Q: The target is a bacterial stress responsive protein, with this sequence: MIRHVVFFKFKPESAADRTEVLDQLRALPDKINVIRSFEVGEDVLHSARSWDAVLIAAYDDLQALDIYTRHDDHVEVALKLREICDAVASVDFEY

The starting antibody Fv, numbered sequentially along each chain, is: VH: QVQLLESGAVLARPGTSVKISCKASGFSITYERNHWVKQRPGQGLEWIGGNKVKFEETMYDPKFQGRVTITADTSTSTVFMELSSLRSEDTAVYYCARNDIWYIAYWGQGTLVTVSS VL: DIQMTQSPSSLSASVGDRVTITCKASQDIRKWLSWYQQKPEKAPKSLIYYASWRADGVPSRFSGSGSGTDYTLTISSLQPEDFATYYCLQNGYSPYTFGGGTKVEIK

Folding the sequences together gives this model.
Amino acid sequence: MIRHVVFFKFKPESAADRTEVLDQLRALPDKINVIRSFEVGEDVLHSARSWDAVLIAAYDDLQALDIYTRHDDHVEVALKLREICDAVASVDFEY
Amino acid sequence: QVQLLESGAVLARPGTSVKISCKASGFSITYERNHWVKQRPGQGLEWIGGNKVKFEETMYDPKFQGRVTITADTSTSTVFMELSSLRSEDTAVYYCARNDIWYIAYWGQGTLVTVSS
Amino acid sequence: DIQMTQSPSSLSASVGDRVTITCKASQDIRKWLSWYQQKPEKAPKSLIYYASWRADGVPSRFSGSGSGTDYTLTISSLQPEDFATYYCLQNGYSPYTFGGGTKVEIK
């Protein structure tokens, strides 16, 4: 299986938009059937090294992840996230 | 530094084959789609085909199906395109290219193939 | 195959002009449209992907728009380095298909 982990760091000026965009992200499992698990969390620690939010998801294999990546509903949300974020980072690993 | 480096120019006779290499550095060739694009002198761009090495998936434009073979050697980070039964209209520059997730982002310098009678 | 009709095929413009190039797809391509710039004897360079998103390092004077079948590349104030040939590419459906190109020449 593939674990897909994505960290988000929001632009300060995007505070009004981020709730709506994160809610759109949370809605993707209802639209994309290759998603096996999908968790969106917001940071509560607020330390110097903390990021602002995380996606933790699972897929059966790399083909399922590729289907998710190119899915039109995902692309729309991913591009909105890139617009409101200063940085995005990810790790994809087998487990 | 991300780079695609193609093999050198080729002079070929009609009816023969040519195989062009595209060596990648700075990233893996396996997950993202690799592409080949043709451009005849003074003409536009034409997509030939592409592959995703990790998925053993290859796609060709029907106009090239049966004459083109796209392969890869992951041990050398190299993608190949072989075009057979060469004709005069195959005289062109051939670009290798590679996706960055959703679009073709990286391009080789182009390989000139000249088919002369 | 999806046909991409790019217009105009060529245009002449001066530095500072606003330039608009269009591509029309023979069917809905769901915003899977990219724009490329090519100078003589050089490889294409990515400008825009997914109809409206600039590739890294592309100046803000380049913008893309459109949905469905109709797409537009705009250069808001033409610069000397922008004289080139521009191509659209649909990458929503195999085979991927380029428009015929638009040559932007200095007046």

A: All structures and effects on binding discussed here are computed predictions, not measurements.

Q: The first step is heavy F55L/light Y50T. Heavy F55 rests against target L62, Q63 and D66, while light Y50 lies on target V75, E76 and L79 and hydrogen-bonds to E76. What happens?

A: Predicted affinity is far lower, and no reliable bound structure emerges. Replacing two rings with smaller side chains probably strips away too much contact, though the effects can't be separated.

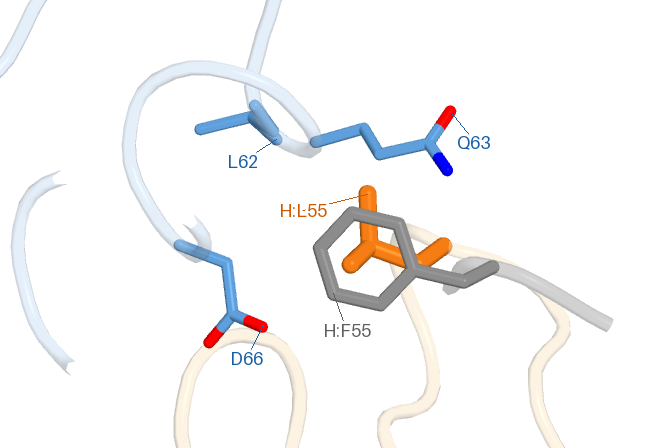
Heavy F55L beside target L62, Q63 and D66, with the old side chain gray, the new one orange and target residues blue. In every panel, a dashed line is a polar contact in that particular model; the text counts only contacts that most of the models share.

Q: What about heavy F55Y alone, which keeps the ring that meets target L62, Q63 and D66?

A: The modelled interaction gets much weaker, again without a dependable placement. Tyrosine adds only a hydroxyl, so the site may have little tolerance for extra length or polarity. The starting design remains the current lead.

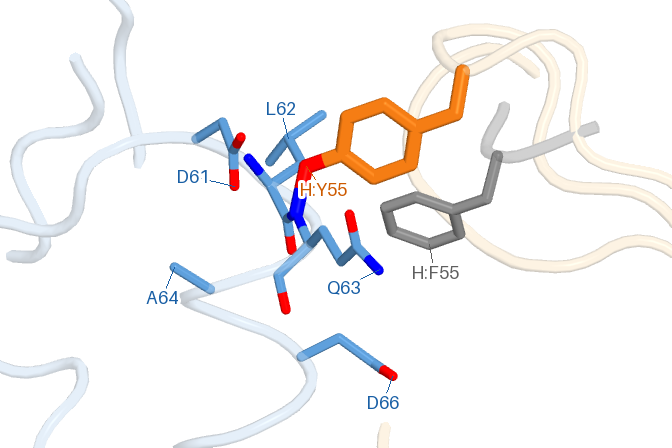
Heavy F55Y with target D61, L62, Q63, A64 and D66.

Q: Next is light W53Y/Y96W. Light W53 covers target L79 and E83, and light Y96 just grazes target R70.

A: Predicted affinity is essentially unchanged, so neither mutation is kept. Light Y53 covers the same two residues, and light W96 finds no consistent partner. Both mutations could be neutral, or they could cancel.

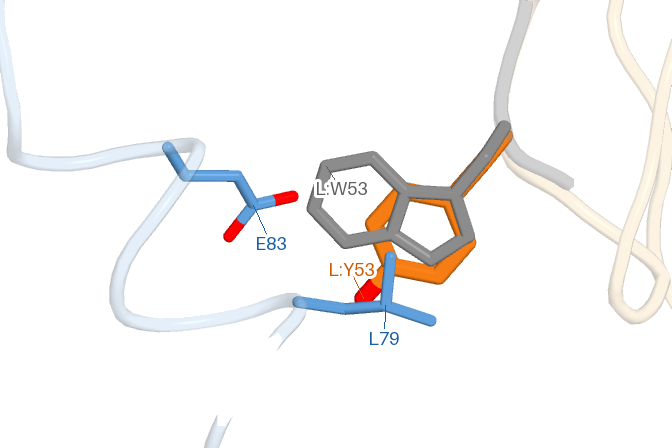
Light W53Y next to target L79 and E83.

Q: Heavy W102, in CDR-H3, hydrogen-bonds to the backbone of target T69 and nestles against V75, A78, L79 and R82. How does heavy W102F fare?

A: It is predicted to weaken binding. Phenylalanine reaches only target V75 and L79, and lacks the indole NH for the hydrogen bond. Light R30 and W32 lose some packing too, and heavy K52 ends up near the like-charged target R70. Tryptophan's breadth and its donor probably both matter.

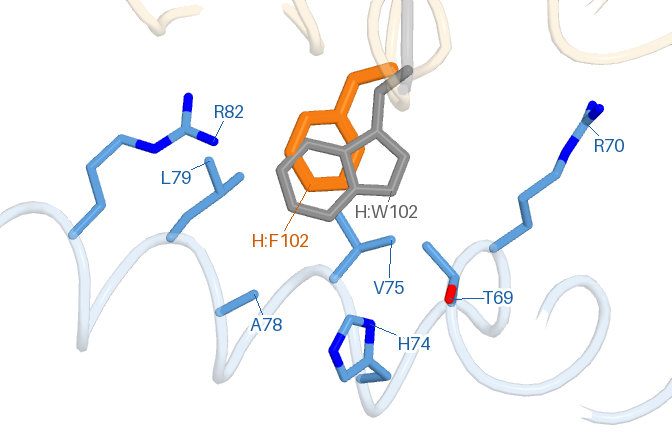
Heavy W102F among target T69, R70, H74, V75, A78, L79 and R82.

Q: Heavy K52 forms a salt bridge with target D66, and heavy K54 leans on target L62. What does heavy K52Q/K54Y do?

A: Predicted affinity is higher, and this becomes the current lead. Heavy Q52 makes no lasting contact, but heavy R33 takes over the bridge to D66 and lies against target R70, despite their shared charge. Light W32 loses its packing on R70. Heavy Y54 stays on L62, where a ring may suit the leucine better than lysine does. Neither mutation can be credited alone.

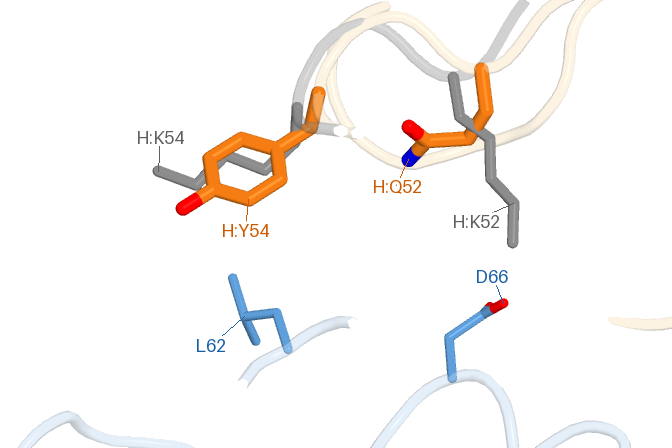
Heavy K54Y and K52Q with target L62 and D66.

Q: On that background, heavy F55R puts a positive charge where the ring meets target L62, Q63 and the acidic D66. The result?

A: By the model, this variant is far less likely to bind. The arginine bridges to D66 and touches Q63, and heavy Y54 adds a hydrogen bond to the L62 backbone, but position 55 no longer packs on L62. The polar gains apparently can't replace phenylalanine's nonpolar fit.

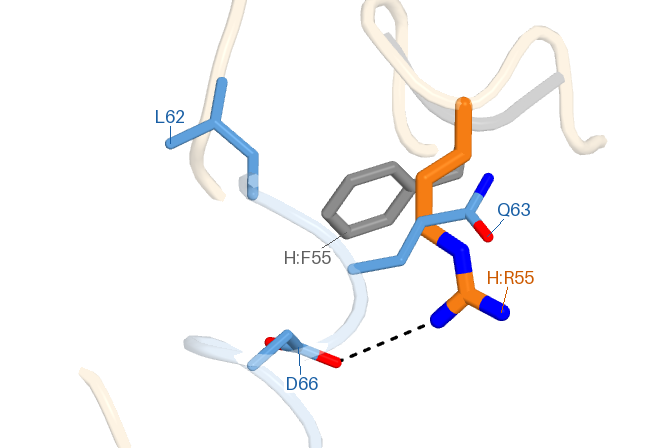
Heavy F55R facing target L62, Q63 and D66.

Q: Now light W53Y comes by itself, at the position over target L79 and E83.

A: The modelled interaction gets stronger, and the mutation joins the current lead. Tyrosine touches the same two residues, so the contacts don't explain the gain. Its earlier neutral showing came with light Y96W and the original heavy chain, either of which might have masked a benefit.

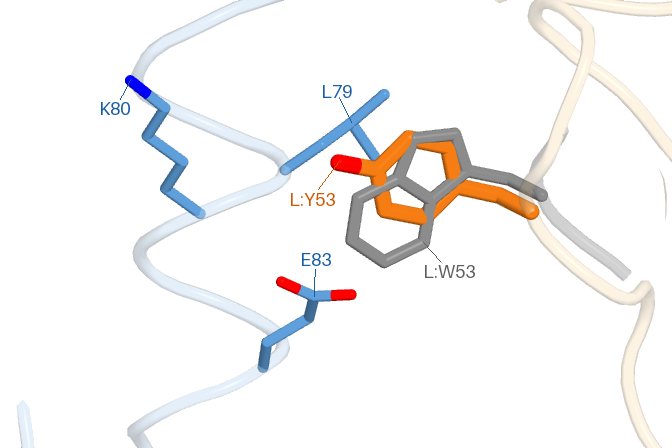
Light W53Y alongside target L79, K80 and E83.

Q: Consider heavy W102Y/light Y53V. The tryptophan spans target T69, V75, A78, L79 and R82, and the tyrosine covers target L79 and E83.

A: Predicted affinity drops. Heavy Y102 keeps the backbone hydrogen bond but packs only on T69 and V75, while light V53 touches only L79. Light R54 and D56 pick up polar contacts with target R82, yet these seem not to make up for the surface lost at the two mutated sites.

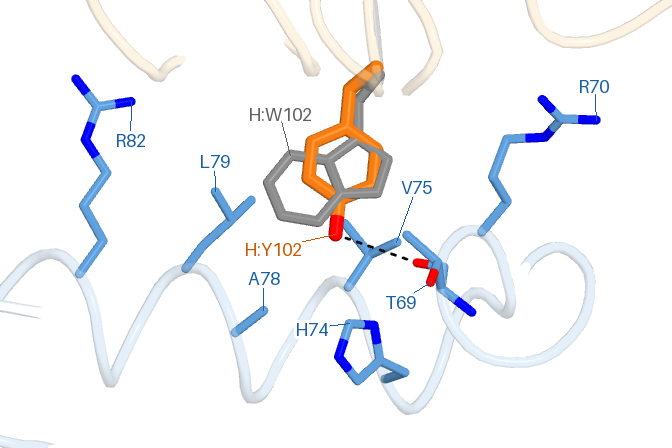
Heavy W102Y surrounded by target T69, R70, H74, V75, A78, L79 and R82.

Q: And light R30Y/Y53A? Light R30 pairs with target D72, and light Y53 again starts on target L79 and E83.

A: Together they are predicted to weaken binding. Light Y30 only brushes D72 and cannot form a salt bridge, and light A53 keeps L79 but falls short of E83. Either loss could be responsible.

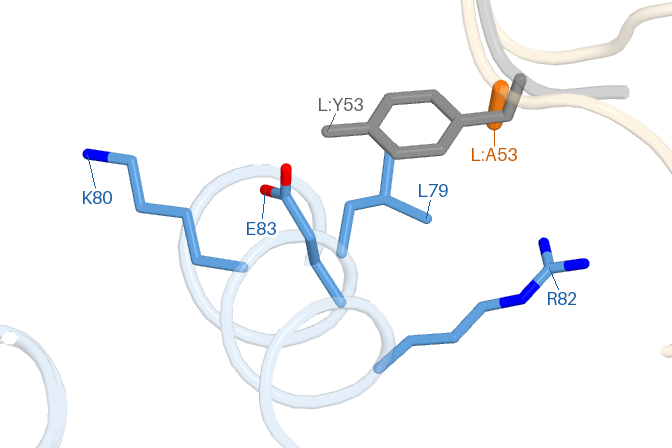
Light Y53A near target L79, K80, R82 and E83.

Q: The next step is heavy W102R/light Y96N. Heavy W102 holds the target patch from T69 to R82, whereas light Y96 has no regular partner.

A: The modelled interaction is much weaker, and the complex has no trustworthy arrangement. Arginine would bring charge to a largely nonpolar patch flanked by target R70 and R82. That makes it the likelier cause, although light Y96N may contribute.

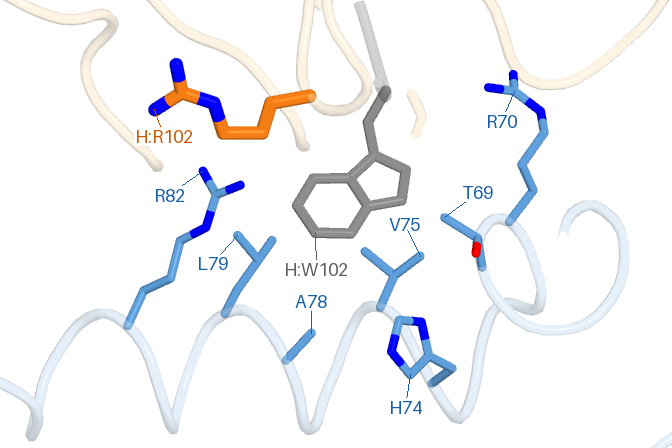
Heavy W102R, overlaid on the earlier design's pose, with target T69, R70, H74, V75, A78, L79 and R82.

Q: Heavy R33 bridges to target D66 and lies against R70, while heavy F55 contacts target L62, Q63 and D66. What comes of heavy R33Q/F55Y?

A: Predicted affinity falls steeply. Heavy Q33 still touches R70, but the salt bridge is gone. Heavy Y55 hydrogen-bonds to D66 and the L62 backbone while giving up its packing on L62. As with arginine there, polar bonds seem a poor trade, though both mutations may play a part.

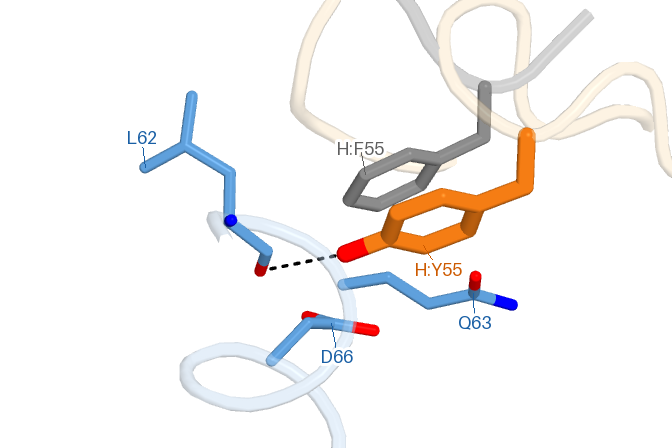
Heavy F55Y against target L62, Q63 and D66.

Q: How about heavy E57D/light Y53W? Heavy E57 scarcely reaches target Q63, and light Y53 sits on target L79 and E83.

A: This pair is much less likely to bind, by the model. The shorter heavy D57 has no stable contact, and light W53 covers the same residues as tyrosine. Undoing the earlier tyrosine gain plausibly costs something, but the contacts don't account for so large a drop.

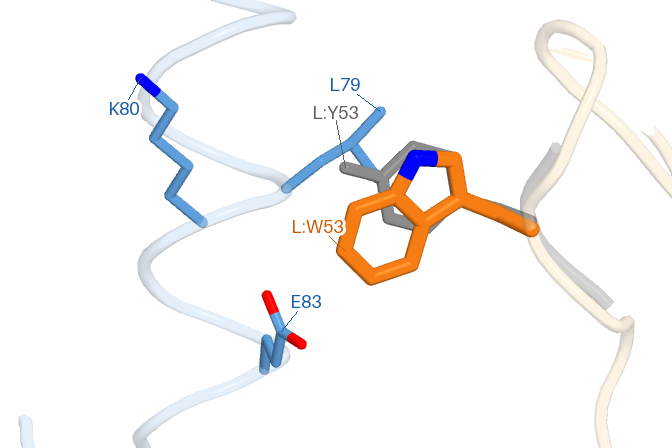
Light Y53W beside target L79, K80 and E83.

Q: Light Y49, a framework residue, touches target L79 and hydrogen-bonds to R82. Light S52 has no steady partner. What follows from light Y49F/S52R?

A: The pair is predicted to strengthen binding, and it enters the current lead. Light F49 keeps L79 while losing the hydrogen bond, and light R52 forms a salt bridge with target E83. Light D56 now pairs with target R82, which heavy W102 no longer packs against. The added charge pairs are a plausible reason, but neither mutation is tested alone.

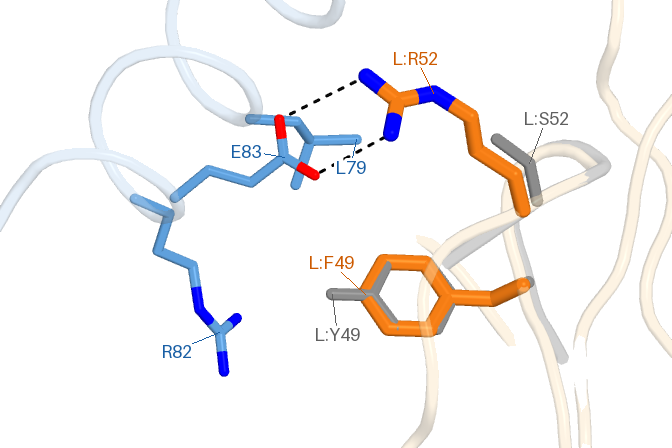
Light Y49F and S52R with target L79, R82 and E83.

Q: Light R30I replaces the arginine that forms a salt bridge with target D72. What is the effect?

A: Predicted affinity is far lower. Isoleucine hardly meets D72 and offers no countercharge. Since this is a lone mutation, it points more directly than the tyrosine variant to a need for positive charge here.

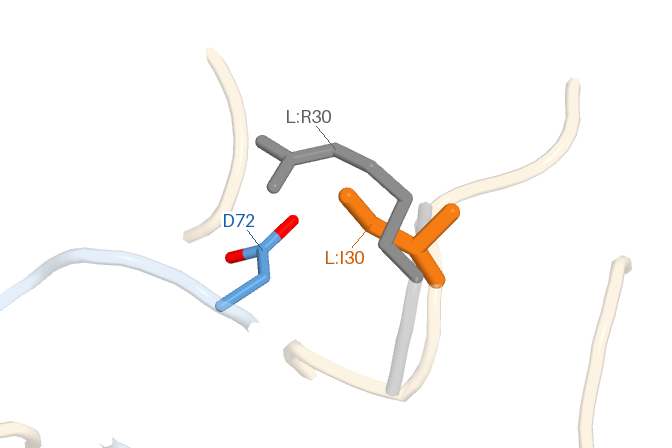
Light R30I next to target D72.

Q: Light D56 pairs with target R82. What if light D56E lengthens it by one carbon?

A: The modelled interaction stays about as strong, and the aspartate is retained. Glutamate doesn't hold the bridge, but heavy W102 regains its packing on R82. Either that compensates or the bridge contributes little.

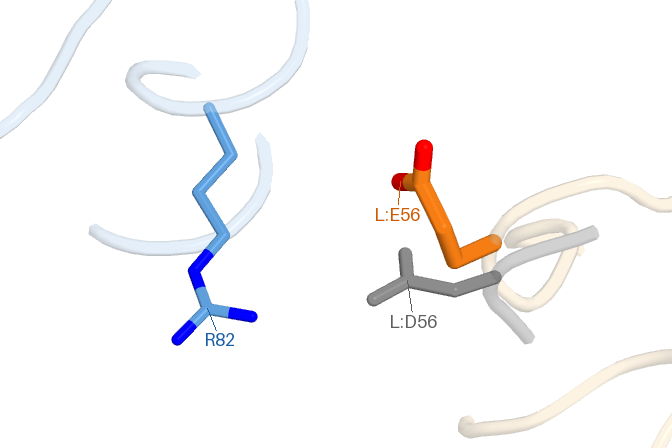
Light D56E near target R82.

Q: And heavy R33L, at the arginine that bridges to target D66 and lies beside R70?

A: Binding is predicted to weaken. Leucine has no sustained contact with the target. It removes a like-charge pairing with R70, but losing the bridge to D66 and the packing on R70 appears to cost more.

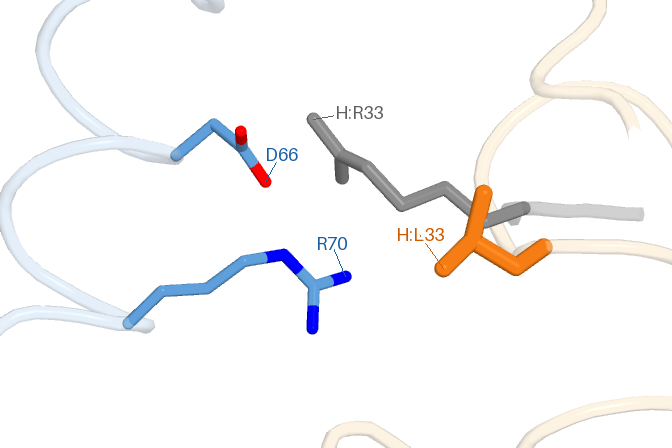
Heavy R33L with target D66 and R70.

Q: Which design comes out best overall?

A: The one carrying heavy K52Q/K54Y and light Y49F/S52R/W53Y. Its predicted affinity is far higher than the starting design's, and its interface is modelled with confidence.

Its sequence is: VH: QVQLLESGAVLARPGTSVKISCKASGFSITYERNHWVKQRPGQGLEWIGGNQVYFEETMYDPKFQGRVTITADTSTSTVFMELSSLRSEDTAVYYCARNDIWYIAYWGQGTLVTVSS VL: DIQMTQSPSSLSASVGDRVTITCKASQDIRKWLSWYQQKPEKAPKSLIFYARYRADGVPSRFSGSGSGTDYTLTISSLQPEDFATYYCLQNGYSPYTFGGGTKVEIK

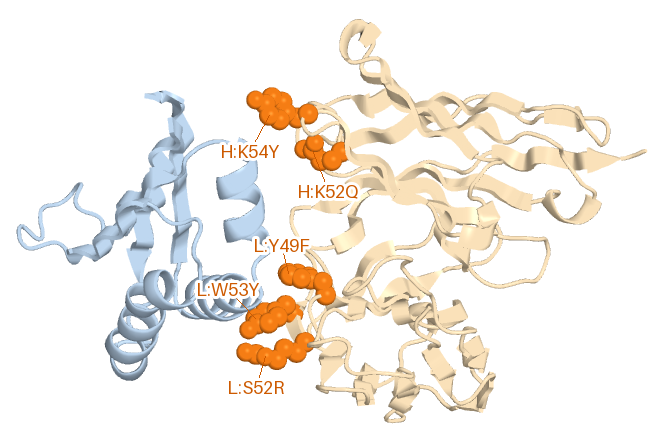
The whole final complex, with the target pale blue, the binder pale orange and side chains that differ from the start as orange spheres.

Q: What does this target want from a binder?

A: The predictions favor aromatic side chains on the nonpolar parts of its helical face. Heavy F55, with heavy Y31 and Y54, covers target L62. Heavy W102 spans target V75, A78 and L79 while donating a hydrogen bond to the T69 backbone. Light W32 meets target V75, and light F49, Y50 and Y53 gather around L79, with tyrosine preferred to tryptophan at 53.

They also favor positive partners for the target's acids, above all light R30 for D72 and heavy R33 for D66. Light R52 pairs with target E83 and light K31 with E76, although their individual worth is untested. The bridge from light D56 to target R82 looks dispensable.

The changes to avoid, by the model, are shrinking or charging heavy W102, making heavy F55 more polar, and swapping light R30 or heavy R33 for uncharged residues. Small side chains at light 50 and 53 are also suspect, though they appear only alongside other mutations.